# Mutating a minibinder against a Faecalibaculum protein

The target was the dihydroneopterin aldolase/epimerase domain-containing protein from Faecalibaculum.

Target sequence: MFTYLDFKLEKLEYELSEVHPYEEIVIGVTGYDYRRKNRLLSVGIQILLCGKHDKEVPMEFTSIFSLQDEGLIRDFEEDDIDAINSHIKRFMAVAFPYVREAVQTITSYTISEVKLPIIDCSRLDLDHDIVLERKSDS

Starting binder sequence: MKRSFIYRVILPDSSWLFIINASSEEEAFEKLLRLAKERGITEEEVRENGRLVMSNIIGMIVLYDGLN

Folding the sequences together gives this model.
Amino acid sequence: MFTYLDFKLEKLEYELSEVHPYEEIVIGVTGYDYRRKNRLLSVGIQILLCGKHDKEVPMEFTSIFSLQDEGLIRDFEEDDIDAINSHIKRFMAVAFPYVREAVQTITSYTISEVKLPIIDCSRLDLDHDIVLERKSDS
Amino acid sequence: MKRSFIYRVILPDSSWLFIINASSEEEAFEKLLRLAKERGITEEEVRENGRLVMSNIIGMIVLYDGLN
């Protein structure tokens, strides 16, 4: 068991443009920081909205959790990397509605509001490289 | 431990997103050069037009098509 304590915007670099049909959105977990003293876990989340050409909007967030389950605490205190990686998917699933609302709120001040879909956060682990091309006149 | 490194390569007629799983930034860049060469993008083009936009990602999802 854990409690979701806080959600913070850490960084936003936004530039108003005429049109914002984003072609890709990259959502990544940048890492975590576990504080043994108070059993607090911070999870870093980065969003990149990729538009046409070189237009992009990077956003950075932190989600903060209080760990209460003794098995969960033991996994972090013993630095059990495989267990921790599995737990991060659950933490991200809890945090994602807040990320979605933040992205929607931030982009709602532009002419191109972005609503992120429901995401299966079990897919956070990638096993292979991905290459995406977008042609200028497409 | 593998991490994700995301590069954008912006060319006059195209833009590219490379998502590369590697153990280090050095390994990621070598894979970038190889994957780019397979698509007809020269090392010079990668070095001049490429940017590392996200690094050391431990879990990632890419959404495309239909997000507008």

All structures were predicted, and every binding outcome was computed from them rather than measured.

## Arg39Asn, Ile61Phe and Tyr64Gln

One would expect the candidate with Arg39Asn, Ile61Phe and Tyr64Gln to bind more tightly than the starting design. On the binder's third strand, Phe61 kept its backbone pairing with target Ile27 and packed against Asp120 and Cys121 instead of Arg123. Binder Asn39 withdrew from target Val131, and Gln64 from target Glu24. The ring may have filled its site better, though no mutation was isolated. This became the baseline.

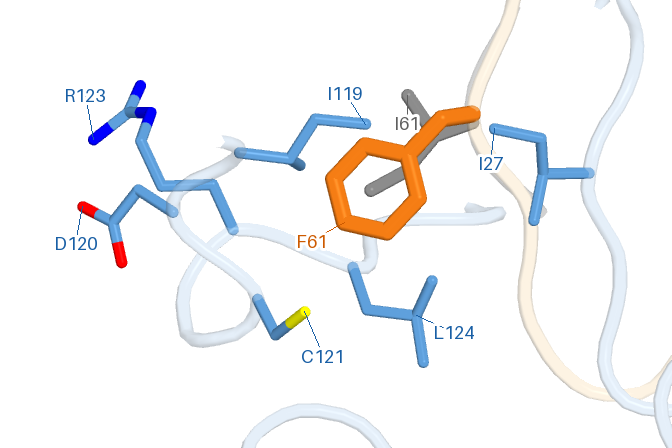
Ile61Phe, with the old side chain gray, the new one orange, and target residues including Ile27, Ile119 and Cys121 blue. Here and below, any dashes link polar atoms that lie close in one sampled model; the text follows the consensus of the predictions, so the two can differ.

## Ile10Val, Asn56Tyr and Leu63Phe

With Ile10Val, Asn56Tyr and Leu63Phe introduced, predicted affinity held about steady. Binder Tyr56 covered target Val26 and Gly28 through Thr30, while Phe63 added target Ile25 and Ile27. Binder Arg8, however, lost hydrogen bonds to target Gly51 and His53, perhaps cancelling the extra packing. The baseline stood.

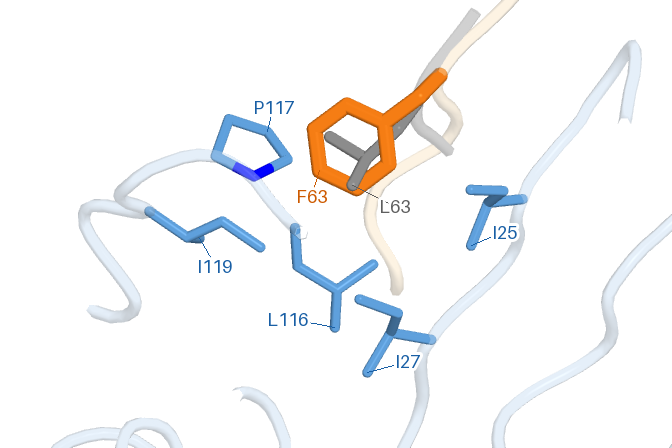
Leu63Phe with target Ile25, Ile27, Pro117 and Ile119.

## Gly59Leu and Met60Ala

Next came Gly59Leu and Met60Ala, and computed affinity improved. Glycine had offered only third-strand backbone pairing with target Val29. Leucine kept this and laid a side chain against target Val29, Ile88, Lys89, Met92 and Leu126. Binder position 60 made little contact before or after, so nonpolar burial by leucine seemed the likelier cause. Both mutations were kept.

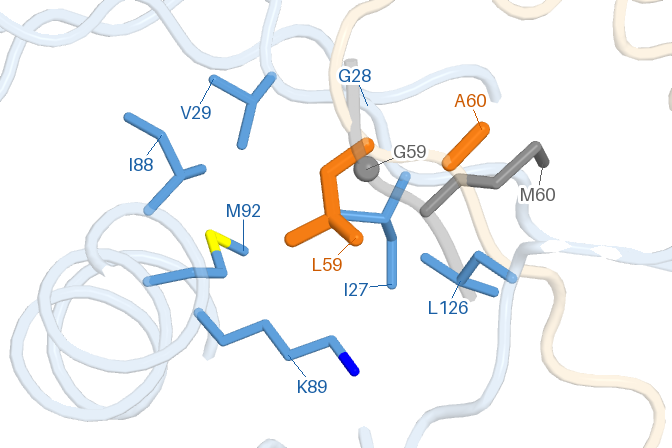
Gly59Leu and Met60Ala with target Val29, Ile88, Met92 and Leu126.

## Asp13Pro, Trp16Leu and Asn21Tyr

Carrying Asp13Pro, Trp16Leu and Asn21Tyr, the modelled complex appeared less stable than the baseline. On the binder's second strand, Leu16 fell short of target Val131, and Tyr21 traded hydrogen bonds to the backbone of target Leu126 and His128 for packing. Either loss could have mattered, whereas Pro13 preserved its backbone bond. None was retained.

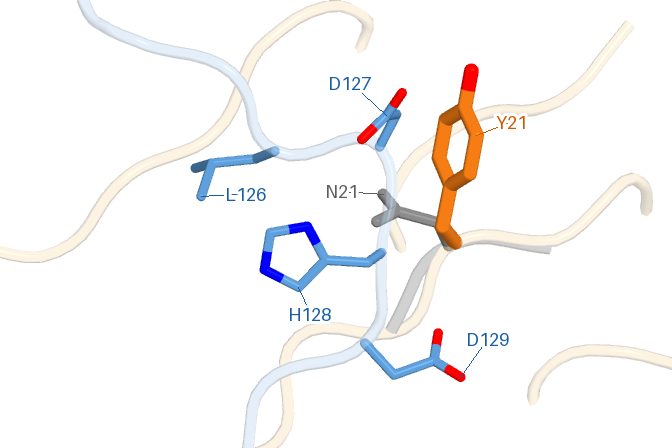
Asn21Tyr with target Leu126, Asp127, His128 and Asp129.

## Asp13Tyr and Phe61Met

After Asp13Tyr and Phe61Met, the interface was predicted to be more stable. Binder Met61 still touched target Ile27, Ile119 and Leu124, giving up Met92 and Phe96 but gaining Arg123. In a binder loop, Tyr13 kept the backbone bond to target Ser136. Flexible methionine may have fitted better than a rigid ring, but the contacts did not settle the cause. Both joined the baseline.

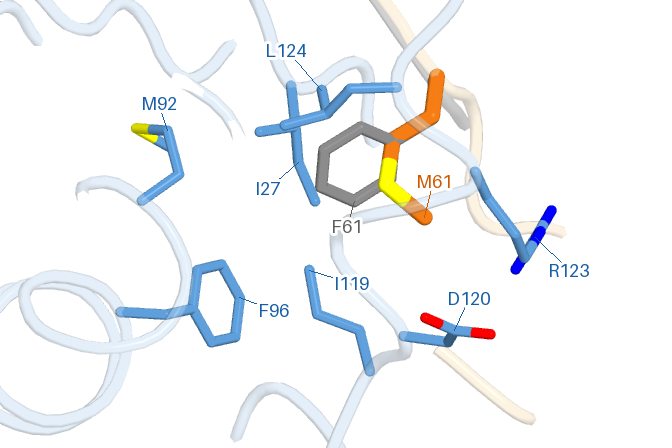
Phe61Met with target Ile27, Ile119, Arg123 and Leu124.

## Val53Ile and Ile57Ala

If Val53Ile and Ile57Ala were made, binding would be expected to suffer greatly. On the binder's third strand, Ile53 met the same target residues as valine, Leu48 and Glu56, while Ala57 lost the packing on target Gly28 and Thr30. Alanine was probably too short to cover that stretch of strand. The candidate was dropped.

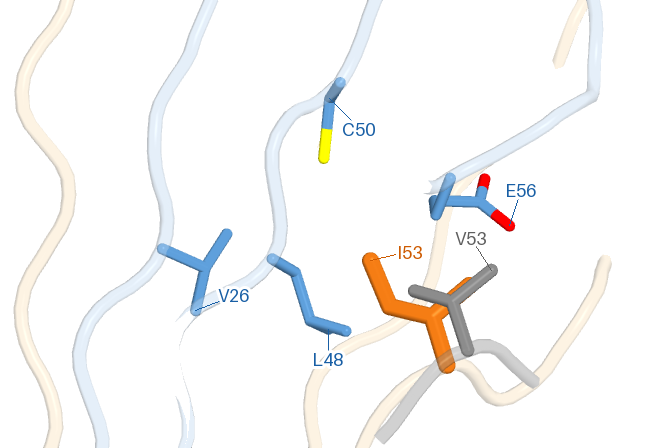
Val53Ile with target Leu48, Cys50 and Glu56.

## Arg51Met and Gln64Leu

One would expect the Arg51Met and Gln64Leu candidate to bind far more weakly than the baseline. Binder Arg51 had rested on target Asp54 and formed a salt bridge with Glu56; neutral methionine did neither. Binder position 64 remained peripheral, which pointed to the lost charge pair. Neither mutation was kept.

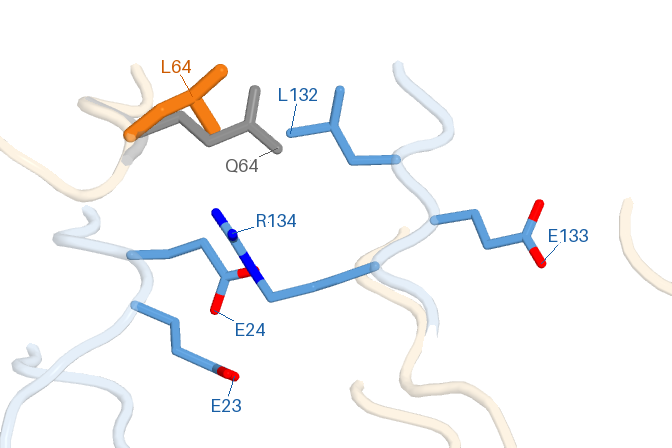
Gln64Leu with target Glu23, Glu24, Leu132 and Arg134.

## Trp16Tyr and Ala60Glu

With Trp16Tyr and Ala60Glu introduced, predicted affinity fell sharply. Binder Tyr16 gained a hydrogen bond to target Glu133 but left Val131. Binder Glu60 kept its backbone pairing with target Asp125, placing an acid near an acid. Lost burial and charge repulsion were both possible causes. The baseline was unchanged.

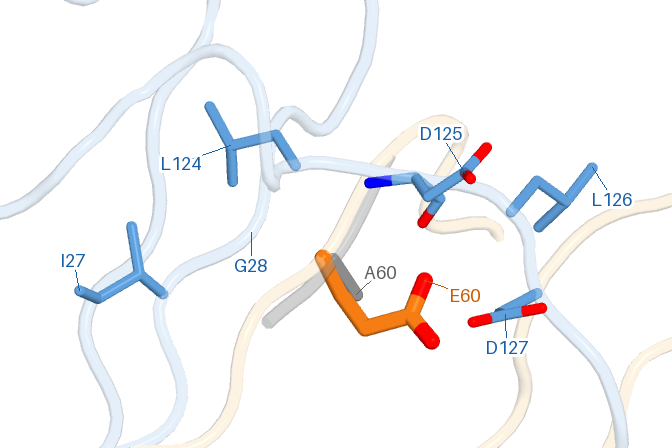
Ala60Glu with target Leu124, Asp125 and Asp127.

## Lys2Arg and Met54Lys

Lys2Arg and Met54Lys followed, and computed affinity worsened. Binder Arg2 stayed on target Leu126. On the third strand, Lys54 formed a salt bridge with target Glu60 but abandoned Val26 and Leu48, suggesting that the ion pair could not repay the lost hydrophobic packing. Both were discarded.

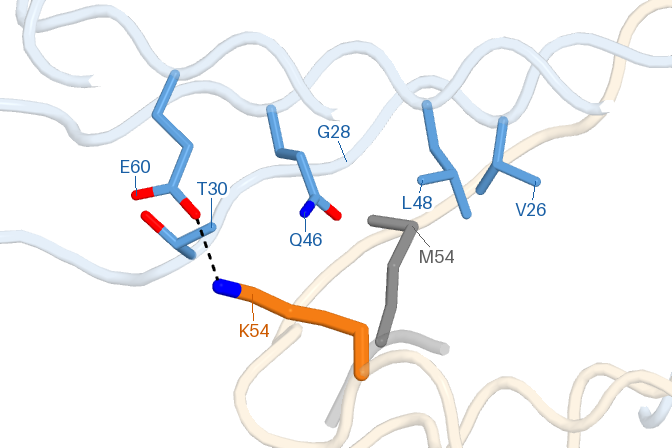
Met54Lys with target Val26, Gln46, Leu48 and Glu60.

## Ile10Asp and Trp16His

Carrying Ile10Asp and Trp16His, the predicted complex appeared less stable than the baseline. On the binder's first strand, Asp10 lost contact with target His53 and brought negative charge near Glu56, a likely repulsion. Binder His16, smaller than tryptophan, no longer reached target Val131. The candidate was set aside.

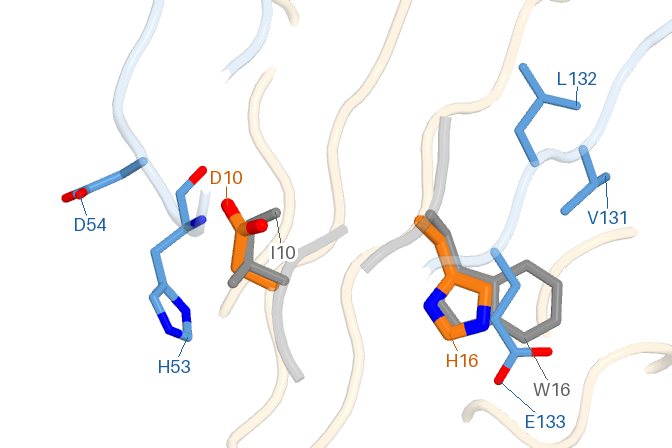
Trp16His and Ile10Asp with target His53, Asp54, Val131 and Glu133.

## Arg8Thr and Gln64Met

After Arg8Thr and Gln64Met, the modelled interface was far less stable. From the binder's first strand, Arg8 had donated hydrogen bonds to the backbone of target Gly51, His53 and Lys55 and formed a salt bridge with Glu56. Short, neutral threonine reached only Glu56. New packing of Met64 on target Leu132 apparently could not compensate, and the baseline stood.

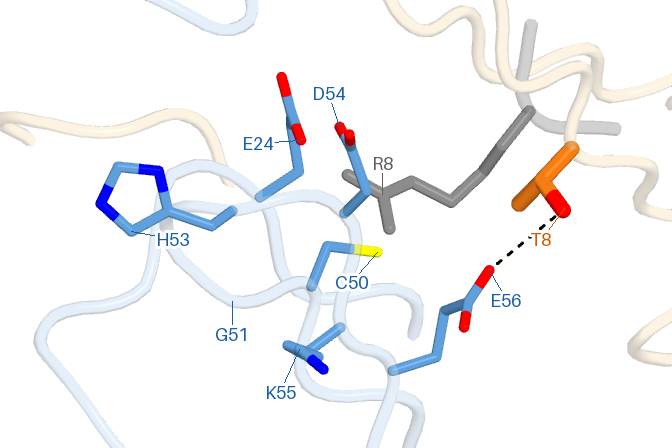
Arg8Thr with target Gly51, His53, Lys55 and Glu56.

## Val53Tyr and Ala60Trp

Were Val53Tyr and Ala60Trp made, predicted binding would be severely compromised. Both rings gained contacts, Tyr53 with target Pro58 and Trp60 with target Asp125 and Ile130. Yet binder Arg8 lost its hydrogen bonds to target His53 and Lys55, so the bulk may have displaced more valuable interactions. Neither was adopted.

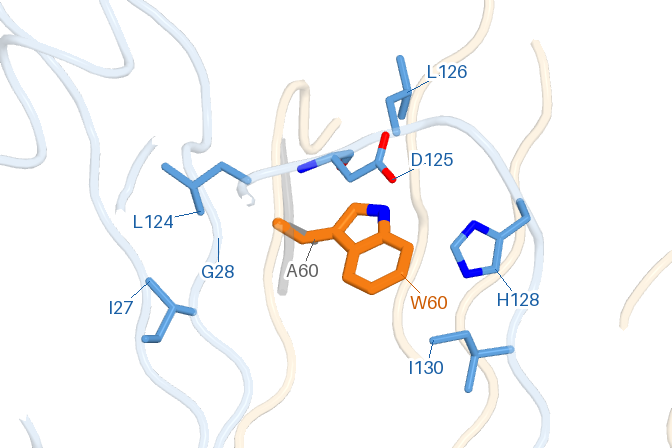
Ala60Trp with target Asp125, Leu126 and Ile130.

## Leu35Phe, Gln64Val and Leu67Tyr

One would expect the Leu35Phe, Gln64Val and Leu67Tyr candidate to bind about as tightly as the baseline. Phe35, in the binder's first helix, added target Asp129; Tyr67, in its tail, found target Tyr22 and Ile25. Binder Val64 stayed marginal. These additions seemed to count for little, and the baseline remained.

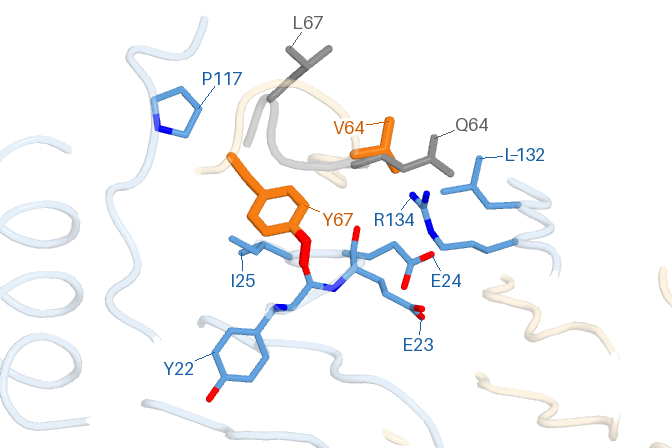
Leu67Tyr and Gln64Val with target Tyr22, Glu24, Ile25 and Leu132.

## Ser4Asn and Met54Ile

Next were Ser4Asn and Met54Ile, and computed affinity declined. Binder position 4 only grazed the target in either form. Ile54 held target Gln46 and Leu48 but, like lysine, lost Val26, suggesting that methionine's nonpolar reach mattered. The pair was dropped.

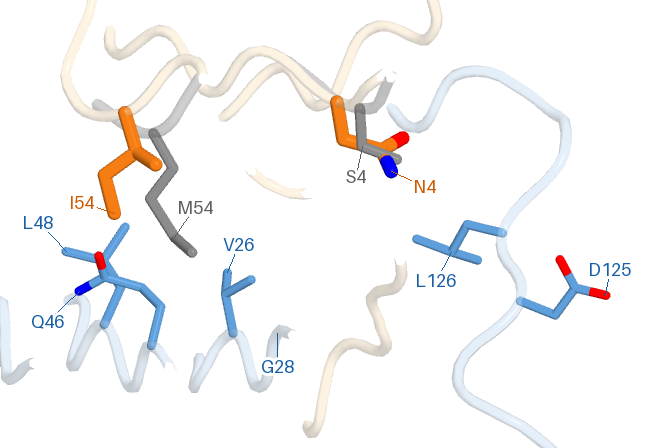
Met54Ile and Ser4Asn with target Val26, Gln46, Leu48 and Leu126.

## Tyr13Asp, Leu59Gly and Ala60Ile

Carrying Tyr13Asp, Leu59Gly and Ala60Ile, the modelled complex appeared much less stable than the baseline. Binder Gly59 kept its backbone pairing but surrendered all of leucine's packing, including that on target Val29, Ile88 and Lys89. Ile60 gained target Val26 and Leu126, apparently a poor substitute. None was carried forward.

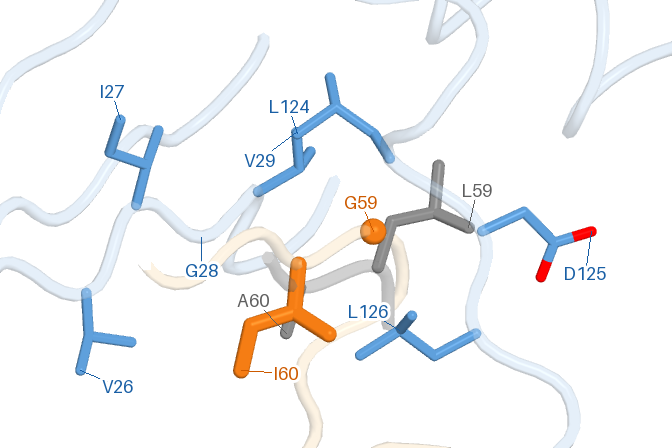
Leu59Gly and Ala60Ile with target Val26, Val29, Leu124 and Leu126.

## Phe18Asn and Ile57Ala

After Phe18Asn and Ile57Ala, the interface was predicted to be far less stable. On the binder's second strand, polar Asn18 gave up the ring's packing on target Val131. Ala57 again uncovered target Gly28 and Thr30, reinforcing the suspicion about this mutation, although it was not tried alone. The baseline held.

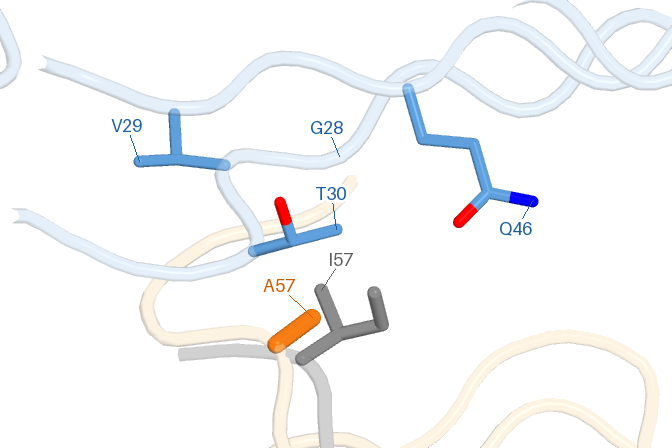
Ile57Ala with target Gly28, Val29 and Thr30.

## Pro12His, Leu59Phe and Leu67Met

If Pro12His, Leu59Phe and Leu67Met were made, binding would be expected to weaken. The binder's loop positions 12 and 67 had little or no target contact. Phe59 reached target Asn85 and Leu126, but binder Ala60 lost its backbone bond to target Asp125, as though the ring had wedged the chains apart. The candidate was not kept.

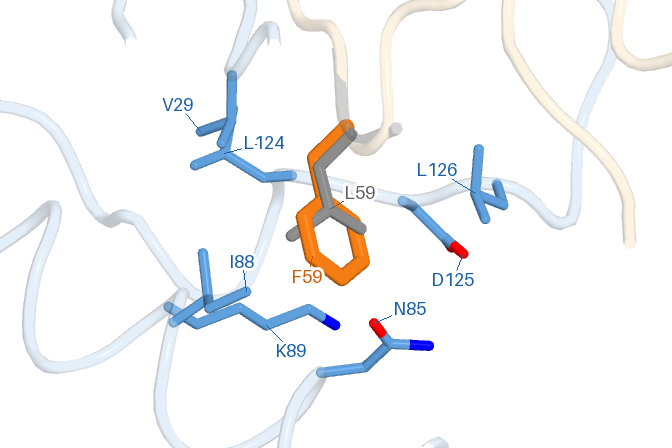
Leu59Phe with target Val29, Asn85, Ile88 and Asp125.

## Ile20Leu and Leu59Thr

With Ile20Leu and Leu59Thr, predicted binding was compromised. On the binder's second strand, Leu20 gained packing on target Asp129. Thr59 retained target Val29 and Leu124 but lost Ile88, Lys89 and Asp125, probably being too short and polar for the site. The baseline stayed.

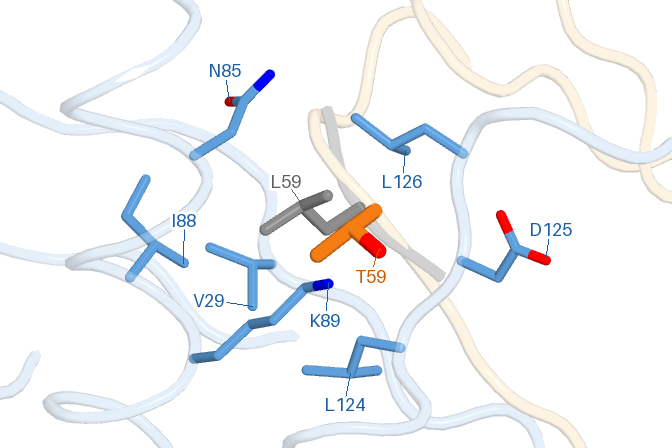
Leu59Thr with target Val29, Ile88, Lys89 and Leu124.

## The resulting design

The best design carried Asp13Tyr, Arg39Asn, Gly59Leu, Met60Ala, Ile61Met and Tyr64Gln. It was predicted to bind far better than the start, with a confidently modelled interface.

Final sequence: MKRSFIYRVILPYSSWLFIINASSEEEAFEKLLRLAKENGITEEEVRENGRLVMSNIILAMVLQDGLN

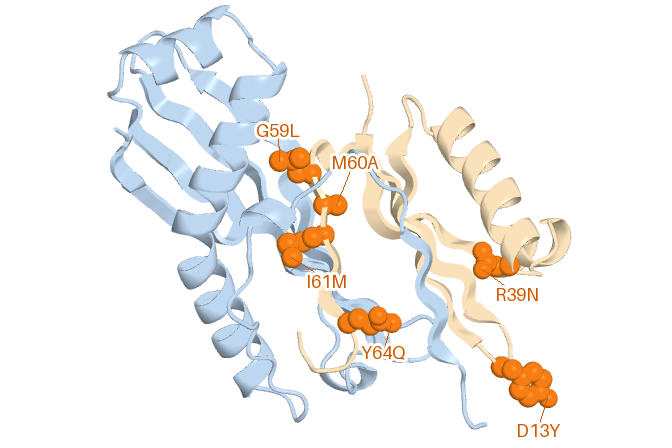
The final complex, with the target pale blue, the binder pale orange, and side chains differing from the start as orange spheres.

## What the predictions favored

The predictions favored a binder whose second strand paired with target Ile130 through Arg134, and whose third paired with target Ile25 through Val29 and with Asp125. Because mutations came in groups, individual side-chain preferences remained inferences.

Nonpolar side chains of matched size appeared to carry the interface: binder Leu59 against target Val29 and Ile88, Met61 against target Ile27 and Ile119, Met54 across target Val26 and Leu48, Ile57 over target Gly28, and Trp16 and Phe18 on target Val131. Binder Arg8 and Arg51 supplied positive charge for target Glu56, while binder Arg8 and Asn21 donated hydrogen bonds to target loop backbones.

The changes to avoid in the binder were shrinking these nonpolar anchors, removing either arginine, placing acids at 10 or 60, and adding aromatic bulk at 21, 53, 59 or 60. New contacts seldom paid when they cost established hydrogen bonds.